# Mutating a minibinder against a polyketide cyclase family protein

The target is a polyketide cyclase/dehydrase/lipid transport protein from Intrasporangiaceae.

Target sequence: MARIQRIVTTDADPRRVHEYLADFTNATEWDHGTVSCELVSGDGGPGSVYRNTSEFGGREVEVMYTVQDVTYPKVELIGRNGKTSLHDRIRIDEHGEGSSVTYDAELTSSGLLRLAAPVMGLLFKRLADKTEQTLAQALGRL

Starting binder: DDFFEFLVELAADSPPLTDLIEAVIEFDDDPNADNAKKLFDALEDALEELADDDDAKAEAKALRKLKKRIKAYFAENQ

Predicted structure:
């Protein structure tokens, strides 16, 4: 199990930020490496499913995300691929006249893949650093 | 596991970390002595890569423990 948390600030209004992040198709703009993210079931509320495709180097990875909560000020999804799951928790708070966005992500693996947990933890931290940058840039354009 | 391969691409500038992830996947798929040796060798290379990385101290410590367990397994019966 690897867990990261990053905090990003923006001048954008908290409800505008929430609306932007709650539409997970926008992840192509802020979630590092994501090349497509399509709503494939539901209307975007709890139980809705997105197909998220990420590309790094010459490889594609598909993660199926199921929406848990999109009620202001939260966005929460669980993604699955094989023996691995991702739990993304986003919270938007007021910060001065703008917003503070807390991005919390947890990576869990099962079976013998847990032997790689230290490496997965390191790589997950590297991914989080890149996503913090792209998230800050995207929220700065709102 | 496809997600592990995805993490390998995130560490694309580190061949030792790439090799370690691939060795874990191979060992998970077929846990045998040859794949355990590949995993042990990949752990040694990854630890050398991480030796001077202050942000990876906890991870390096955990990888040393894993390497020790694999070595003990070979010393016992295989």
């Amino acid at each position: 199990m690897a867990r990261i948390q990053r905090i990003v600030t923006t001048d954008a209004d908290p409800r505008r930020v929430h609306e932007y992040l709650a539409d997970f198709t926008n992840a192509t703009e802020w979630d590092h490496g994501t090349v497509s993210c399509e709503l494939v079931s539901g209307d975007g509320g709890p139980g809705s499913v997105y197909r998220n495709t990420s590309e790094f180097g010459g490889r594609e990875v598909e993660v199926m995300y199921t929406v848990q909560d999109v009620t202001y000020p939260k966005v929460e999804l669980i993604g699955r691929n094989g023996k691995t799951s991702l739990h993304d928790r986003i919270r938007i708070d007021e910060h001065g006249e703008g917003s503070s966005v807390t991005y919390d992500a947890e990576l869990t693996s099962s079976g013998l893949l847990r032997l790689a947990a230290p490496v997965m933890g390191l790589l997950f931290k590297r991914l989080a650093d890149k996503t913090e940058q792209t998230l800050a840039q995207a929220l700065g354009r709102l | 596991d496809d997600f592990f391969e995805f993490l390998v691409e995130l560490a694309a500038d580190s061949p030792p970390l790439t090799d370690l992830i691939e060795a874990v996947i191979e060992f998970d798929d077929d846990p045998n002595a040859d794949n355990a040796k590949k995993l042990f060798d990949a752990l040694e290379d990854a630890l050398e890569e991480l030796a001077d990385d202050d942000d990876a101290k906890a991870e390096a410590k955990a990888l040393r423990k894993l390497k020790k367990r694999i070595k003990a397994y070979f010393a016992e019966n295989q």

All structures and outcomes here are computed predictions, not assay results.

## Round 1: F3T

F3T ranks about level with the starting design, which remains the baseline. Binder F3, in helix 1, rests against target V63, N81, T84, L86 and L107. In a shifted pose, threonine loses much of that packing but hydrogen-bonds to the backbone of target N81 and K83, which may compensate.

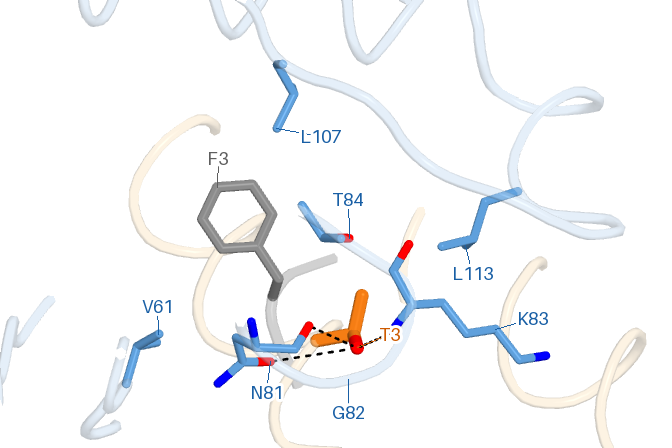
F3T, old side chain gray and new orange, with target residues including N81, K83 and T84 in blue. Here and below, any dashes link polar atoms that lie close in one sampled model; only those that persist from model to model count as bonds in the text.

## Round 2: D1E + E9H + Y73E

The ranking hardly moves with D1E + E9H + Y73E, so the baseline stays. Binder position 1 switches its hydrogen bond from target K83 to N81. Histidine at 9 trades a salt bridge with target R59 for a hydrogen bond to the target F56 backbone. Neither residue at binder position 73 steadily touches the target.

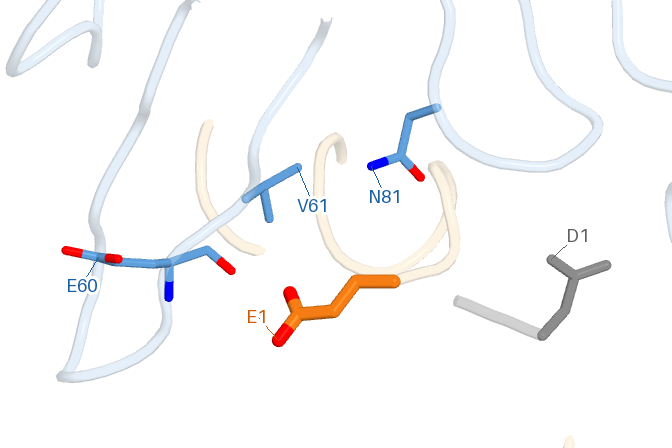
D1E near target E60, V61 and N81, with the old binder overlaid on the new pose.

## Round 3: D1F + L17F + D28R

D1F + L17F + D28R gives a poorer predicted binder and is dropped. The variant cannot be placed reliably. Binder D28 normally pairs with target K83, so arginine may turn attraction into repulsion, though the other mutations could also contribute.

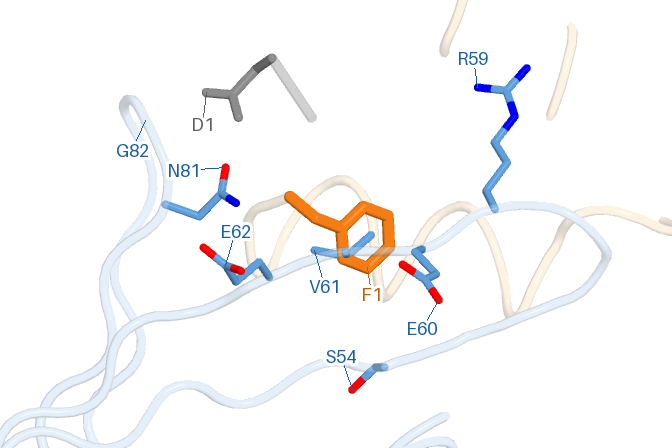
D1F overlaid on the earlier pose, near target R59, E60 and N81.

## Round 4: D1E + F6Y + V24F

D1E + F6Y + V24F ranks higher and becomes the baseline. Binder E1 leaves target K83 for a salt bridge with R59, while binder Y6 keeps target S54, F56 and V61 and adds E55. In helix 2, the larger F24 lies against target L115, A116 and V119, a nonpolar surface suited to an aromatic ring. The credit cannot be divided, and D1E also appears in the neutral round 2.

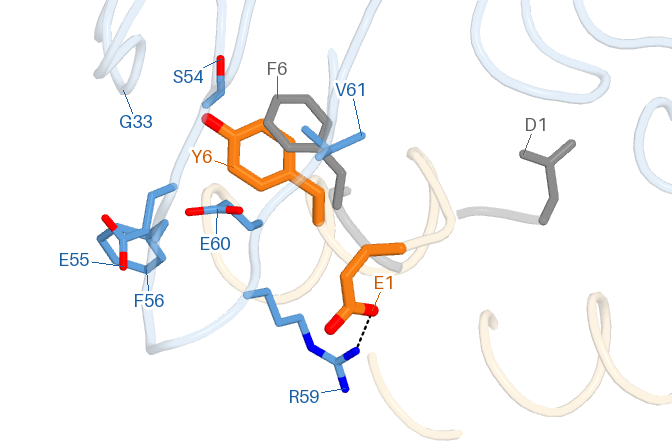
F6Y and D1E beside target E55, F56, R59 and E60.

## Round 5: L7N + L50Y + A56M

L7N + L50Y + A56M leaves predicted stability about unchanged and is not kept. Binder position 7 gives up target M120, L123 and L127, and positions 50 and 56 lose target L122. The pose shifts, bringing binder L17 onto target L123 and binder F24 onto target L112 and L113, perhaps offsetting those losses.

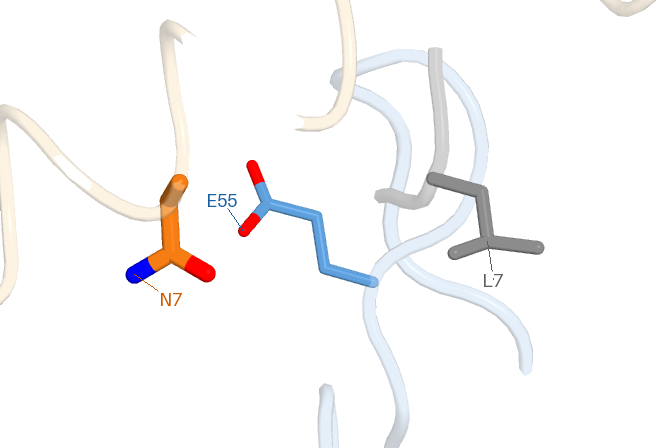
L7N near target E55, with the old binder overlaid on the new pose.

## Round 6: L10F + L17I + D53P

L10F + L17I + D53P is predicted to destabilize the complex greatly and is discarded. No trustworthy pose emerges. Of the replaced binder residues, L10 is the most engaged, lying against target H32, F56 and L127. A ring may crowd that site, although proline could also distort the binder's loop.

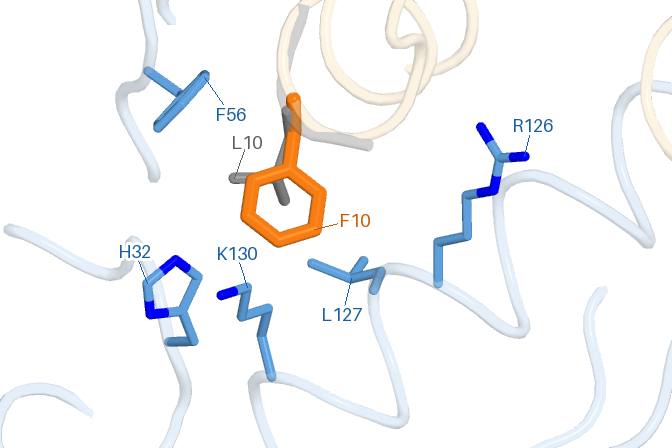
L10F among target H32, F56, L127 and K130.

## Round 7: A11F

A11F ranks lower, so alanine stays. Binder A11 touches target L123 and R126, and its backbone hydrogen-bonds to the latter. Phenylalanine adds target L127 and K130, but the hydrogen bond disappears. The extra packing apparently fails to repay that loss.

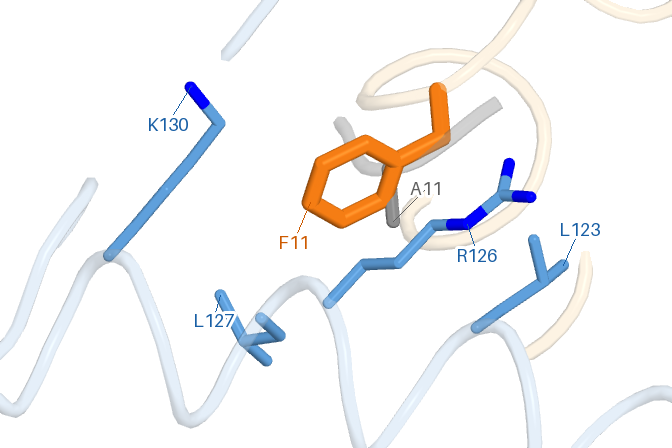
A11F beside target L123, R126, L127 and K130.

## Round 8: F4Y + E9R + L10K

With F4Y + E9R + L10K, the design is a poorer predicted binder, and the baseline holds. Binder Y4 gains a hydrogen bond to target S109, but E9R removes a salt bridge to target R59. Binder K10 loses leucine's packing with target F56 and L127, though its backbone bonds to target K130. Added positive charge plausibly suits this basic neighborhood poorly.

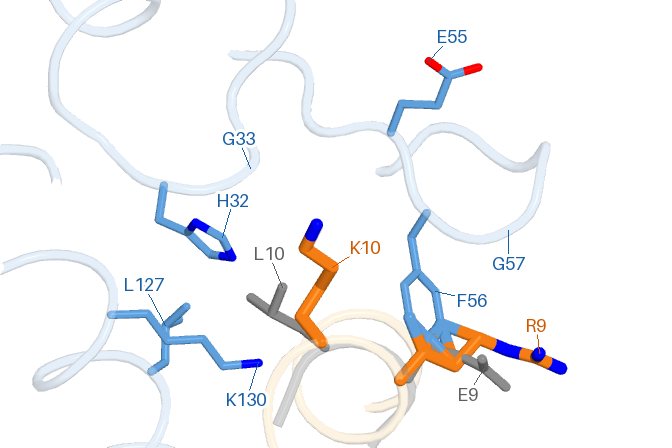
L10K and E9R near target H32, F56, L127 and K130.

## Round 9: I25L

I25L is predicted to destabilize the complex and is set aside. Binder I25 only grazes target L113, and the variant's placement is uncertain. The contacts do not explain this result.

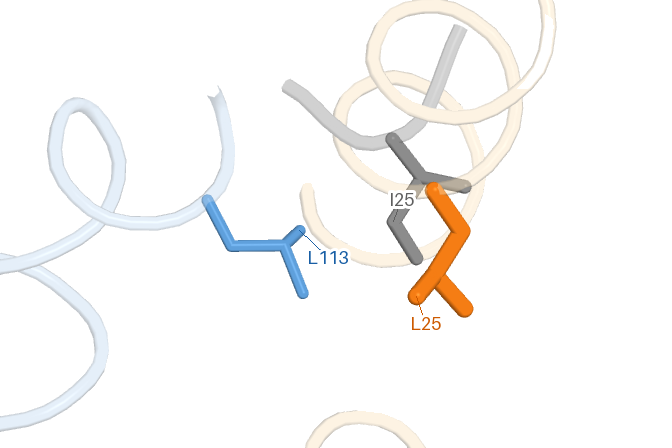
I25L near target L113.

## Round 10: F3M + F4Y + V8I

F3M + F4Y + V8I ranks far lower and is dropped. No dependable pose is available. In the baseline, binder F3 nestles among target V61, T84, L86 and L107, and binder F4 meets target L113 and M120. Losing the F3 ring alone is tolerated in round 1, so the combination or the polar Y4 hydroxyl may be responsible.

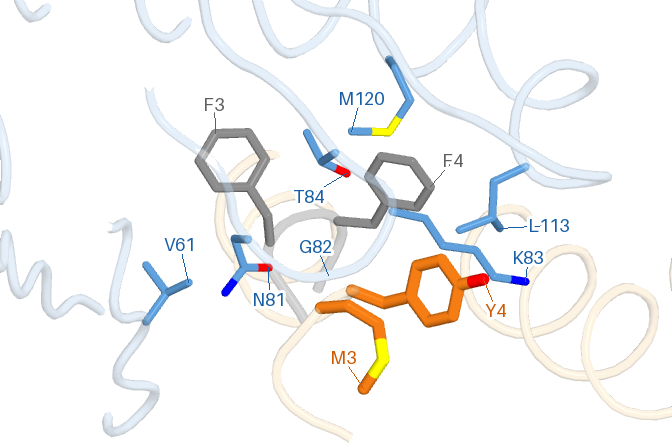
F3M and F4Y overlaid on the earlier pose, near target V61, T84, L113 and M120.

## Round 11: F24Y + I25T + D53E

A much poorer predicted binder results from F24Y + I25T + D53E, leaving the baseline intact. The variant's position on the target is unresolved. Both helix 2 mutations add hydroxyls near the nonpolar target patch of L113, L115, A116 and V119, where burying them could be costly. Binder D53 has no steady contact to lose.

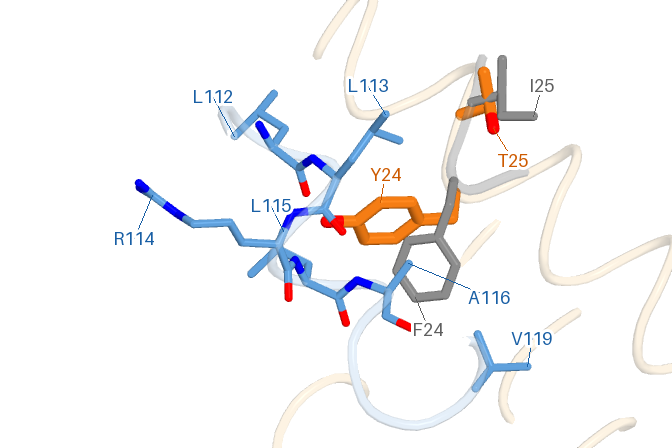
F24Y and I25T overlaid on the earlier pose, beside target L113, L115, A116 and V119.

## Round 12: P16G

P16G ranks lower, and proline is retained. Neither residue steadily contacts the target, so direct packing offers no explanation. Flexible glycine may loosen this part of binder helix 2.

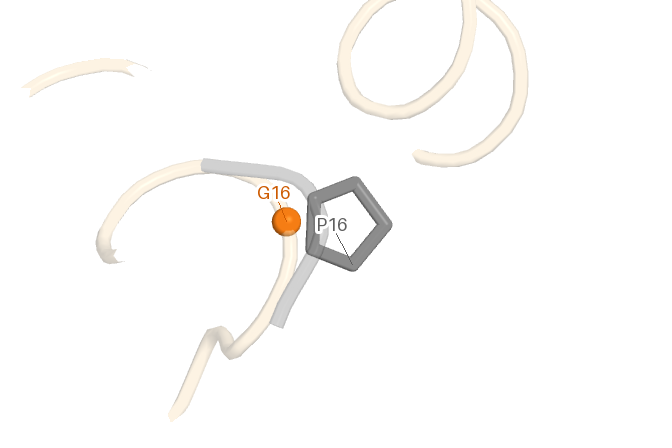
P16G, with no target residue close enough to draw.

## Round 13: A11K + E59F + L63M

A11K + E59F + L63M brings a large predicted destabilization and is not carried forward. Only the old contacts are reliable. E59F removes the charge that pairs with target K125, A11K puts a positive charge near target R126, and L63M alters a contact with target P118. Electrostatics is a plausible cause, but no mutation is isolated.

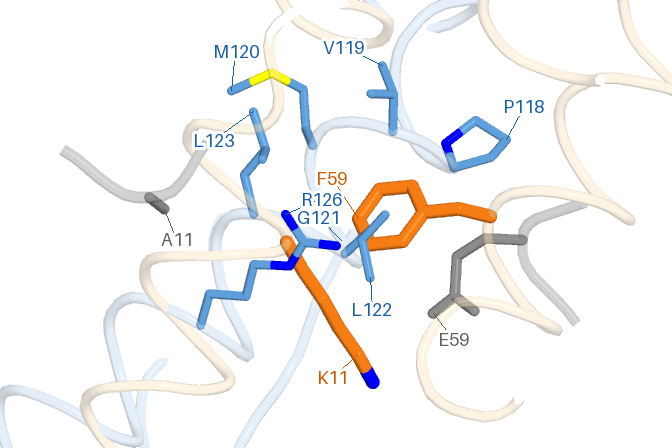
E59F and A11K overlaid on the earlier pose, near target P118, L122, L123 and R126.

## Round 14: I21M + F27W + L66M

I21M + F27W + L66M makes a far better predicted binder and becomes the baseline. Binder M21 keeps target V119 and exchanges L123 for M120. The broader binder W27 covers target L115 as well as L112, and binder M66, in helix 4, moves from target L115 to A116 and V119.

Binder F24 also gains target L112 and L113, while binder D28 loses its hydrogen bond to target L112. Together, flexible methionines and a larger ring seem to fit this hydrophobic stretch more closely.

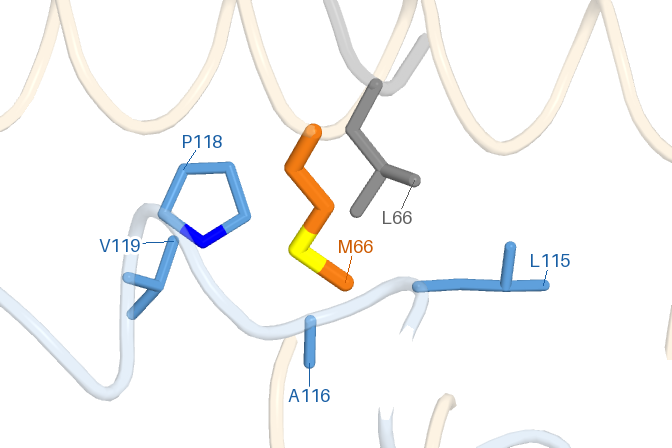
L66M beside target L115, A116 and V119, with the old binder overlaid on the new pose.

## Round 15: L63G

L63G is predicted to stabilize the complex and joins the baseline. Leucine and glycine both merely brush target V119. Elsewhere, the binder A12 backbone gains a hydrogen bond to target R126, while binder E59 and A62 lose some packing. Removing bulk may let the helices settle differently, but the local contacts do not establish a cause.

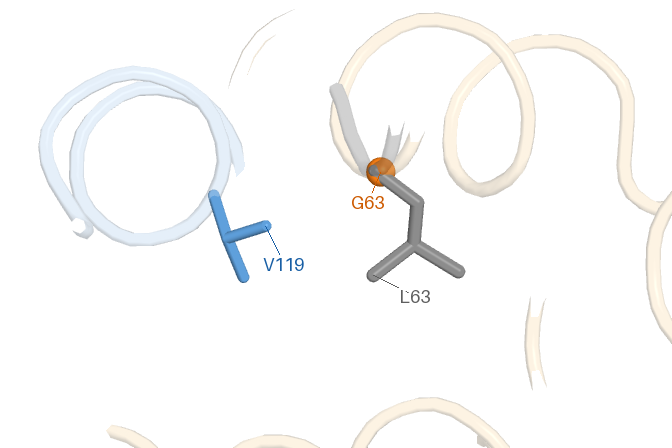
L63G near target V119.

## Round 16: A11F

On this baseline, A11F ranks about the same and is not adopted. The ring adds target L127 to L123 and R126, while binder L10 loses target L127. The backbone hydrogen bond to target R126 survives this time, which may explain why the penalty of round 7 is absent.

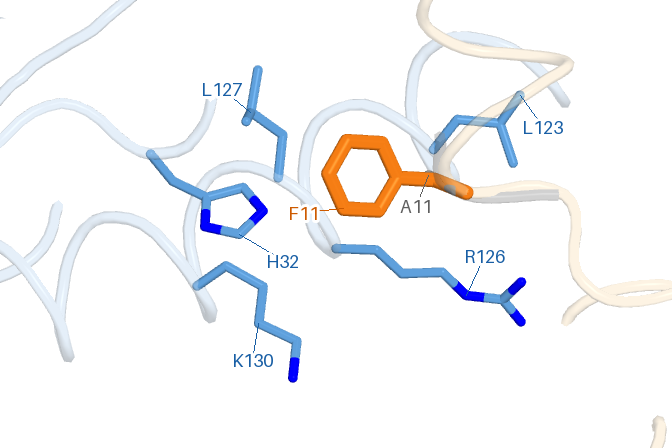
A11F among target H32, L123, R126 and L127.

## The resulting design

The best design is the round 15 baseline, D1E + F6Y + I21M + V24F + F27W + L63G + L66M. It ranks far higher than the start, and its interface is predicted with confidence.

Final binder: EDFFEYLVELAADSPPLTDLMEAFIEWDDDPNADNAKKLFDALEDALEELADDDDAKAEAKAGRKMKKRIKAYFAENQ

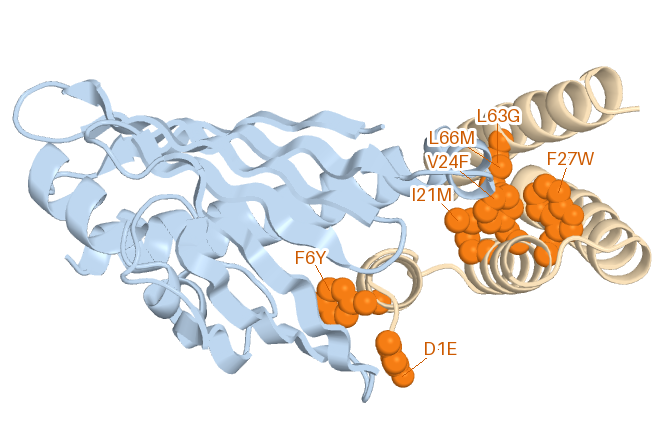
The final complex, with the target pale blue, the binder pale orange and side chains that differ from the start as orange spheres.

## What this target wants

The predictions favor large nonpolar side chains around the target's helical stretch from L112 to M120. Binder F24 and W27 supply rings there, and M21 and M66 supply flexible packing, although these mutations arrive in groups. Glycine at binder position 63 is the only gain shown in isolation.

In helix 1, the favored design uses aromatic F3, F4 and Y6 and aliphatic L7 and L10 for packing, with some tolerance at 3 and 7. Acidic binder E1, E5 and E9 pair with target R59, binder D28 with target K83, and binder E59 with target R126. Alanine suffices at binder position 11, whose backbone also bonds to target R126.

The predictions disfavor the binder mutations P16G and I25L. Combined mutations also suggest avoiding charge reversal at binder positions 9 and 28, loss of the acid at 59, lysine at 10 or 11, a ring at 10, and hydroxyls at 4, 24 and 25.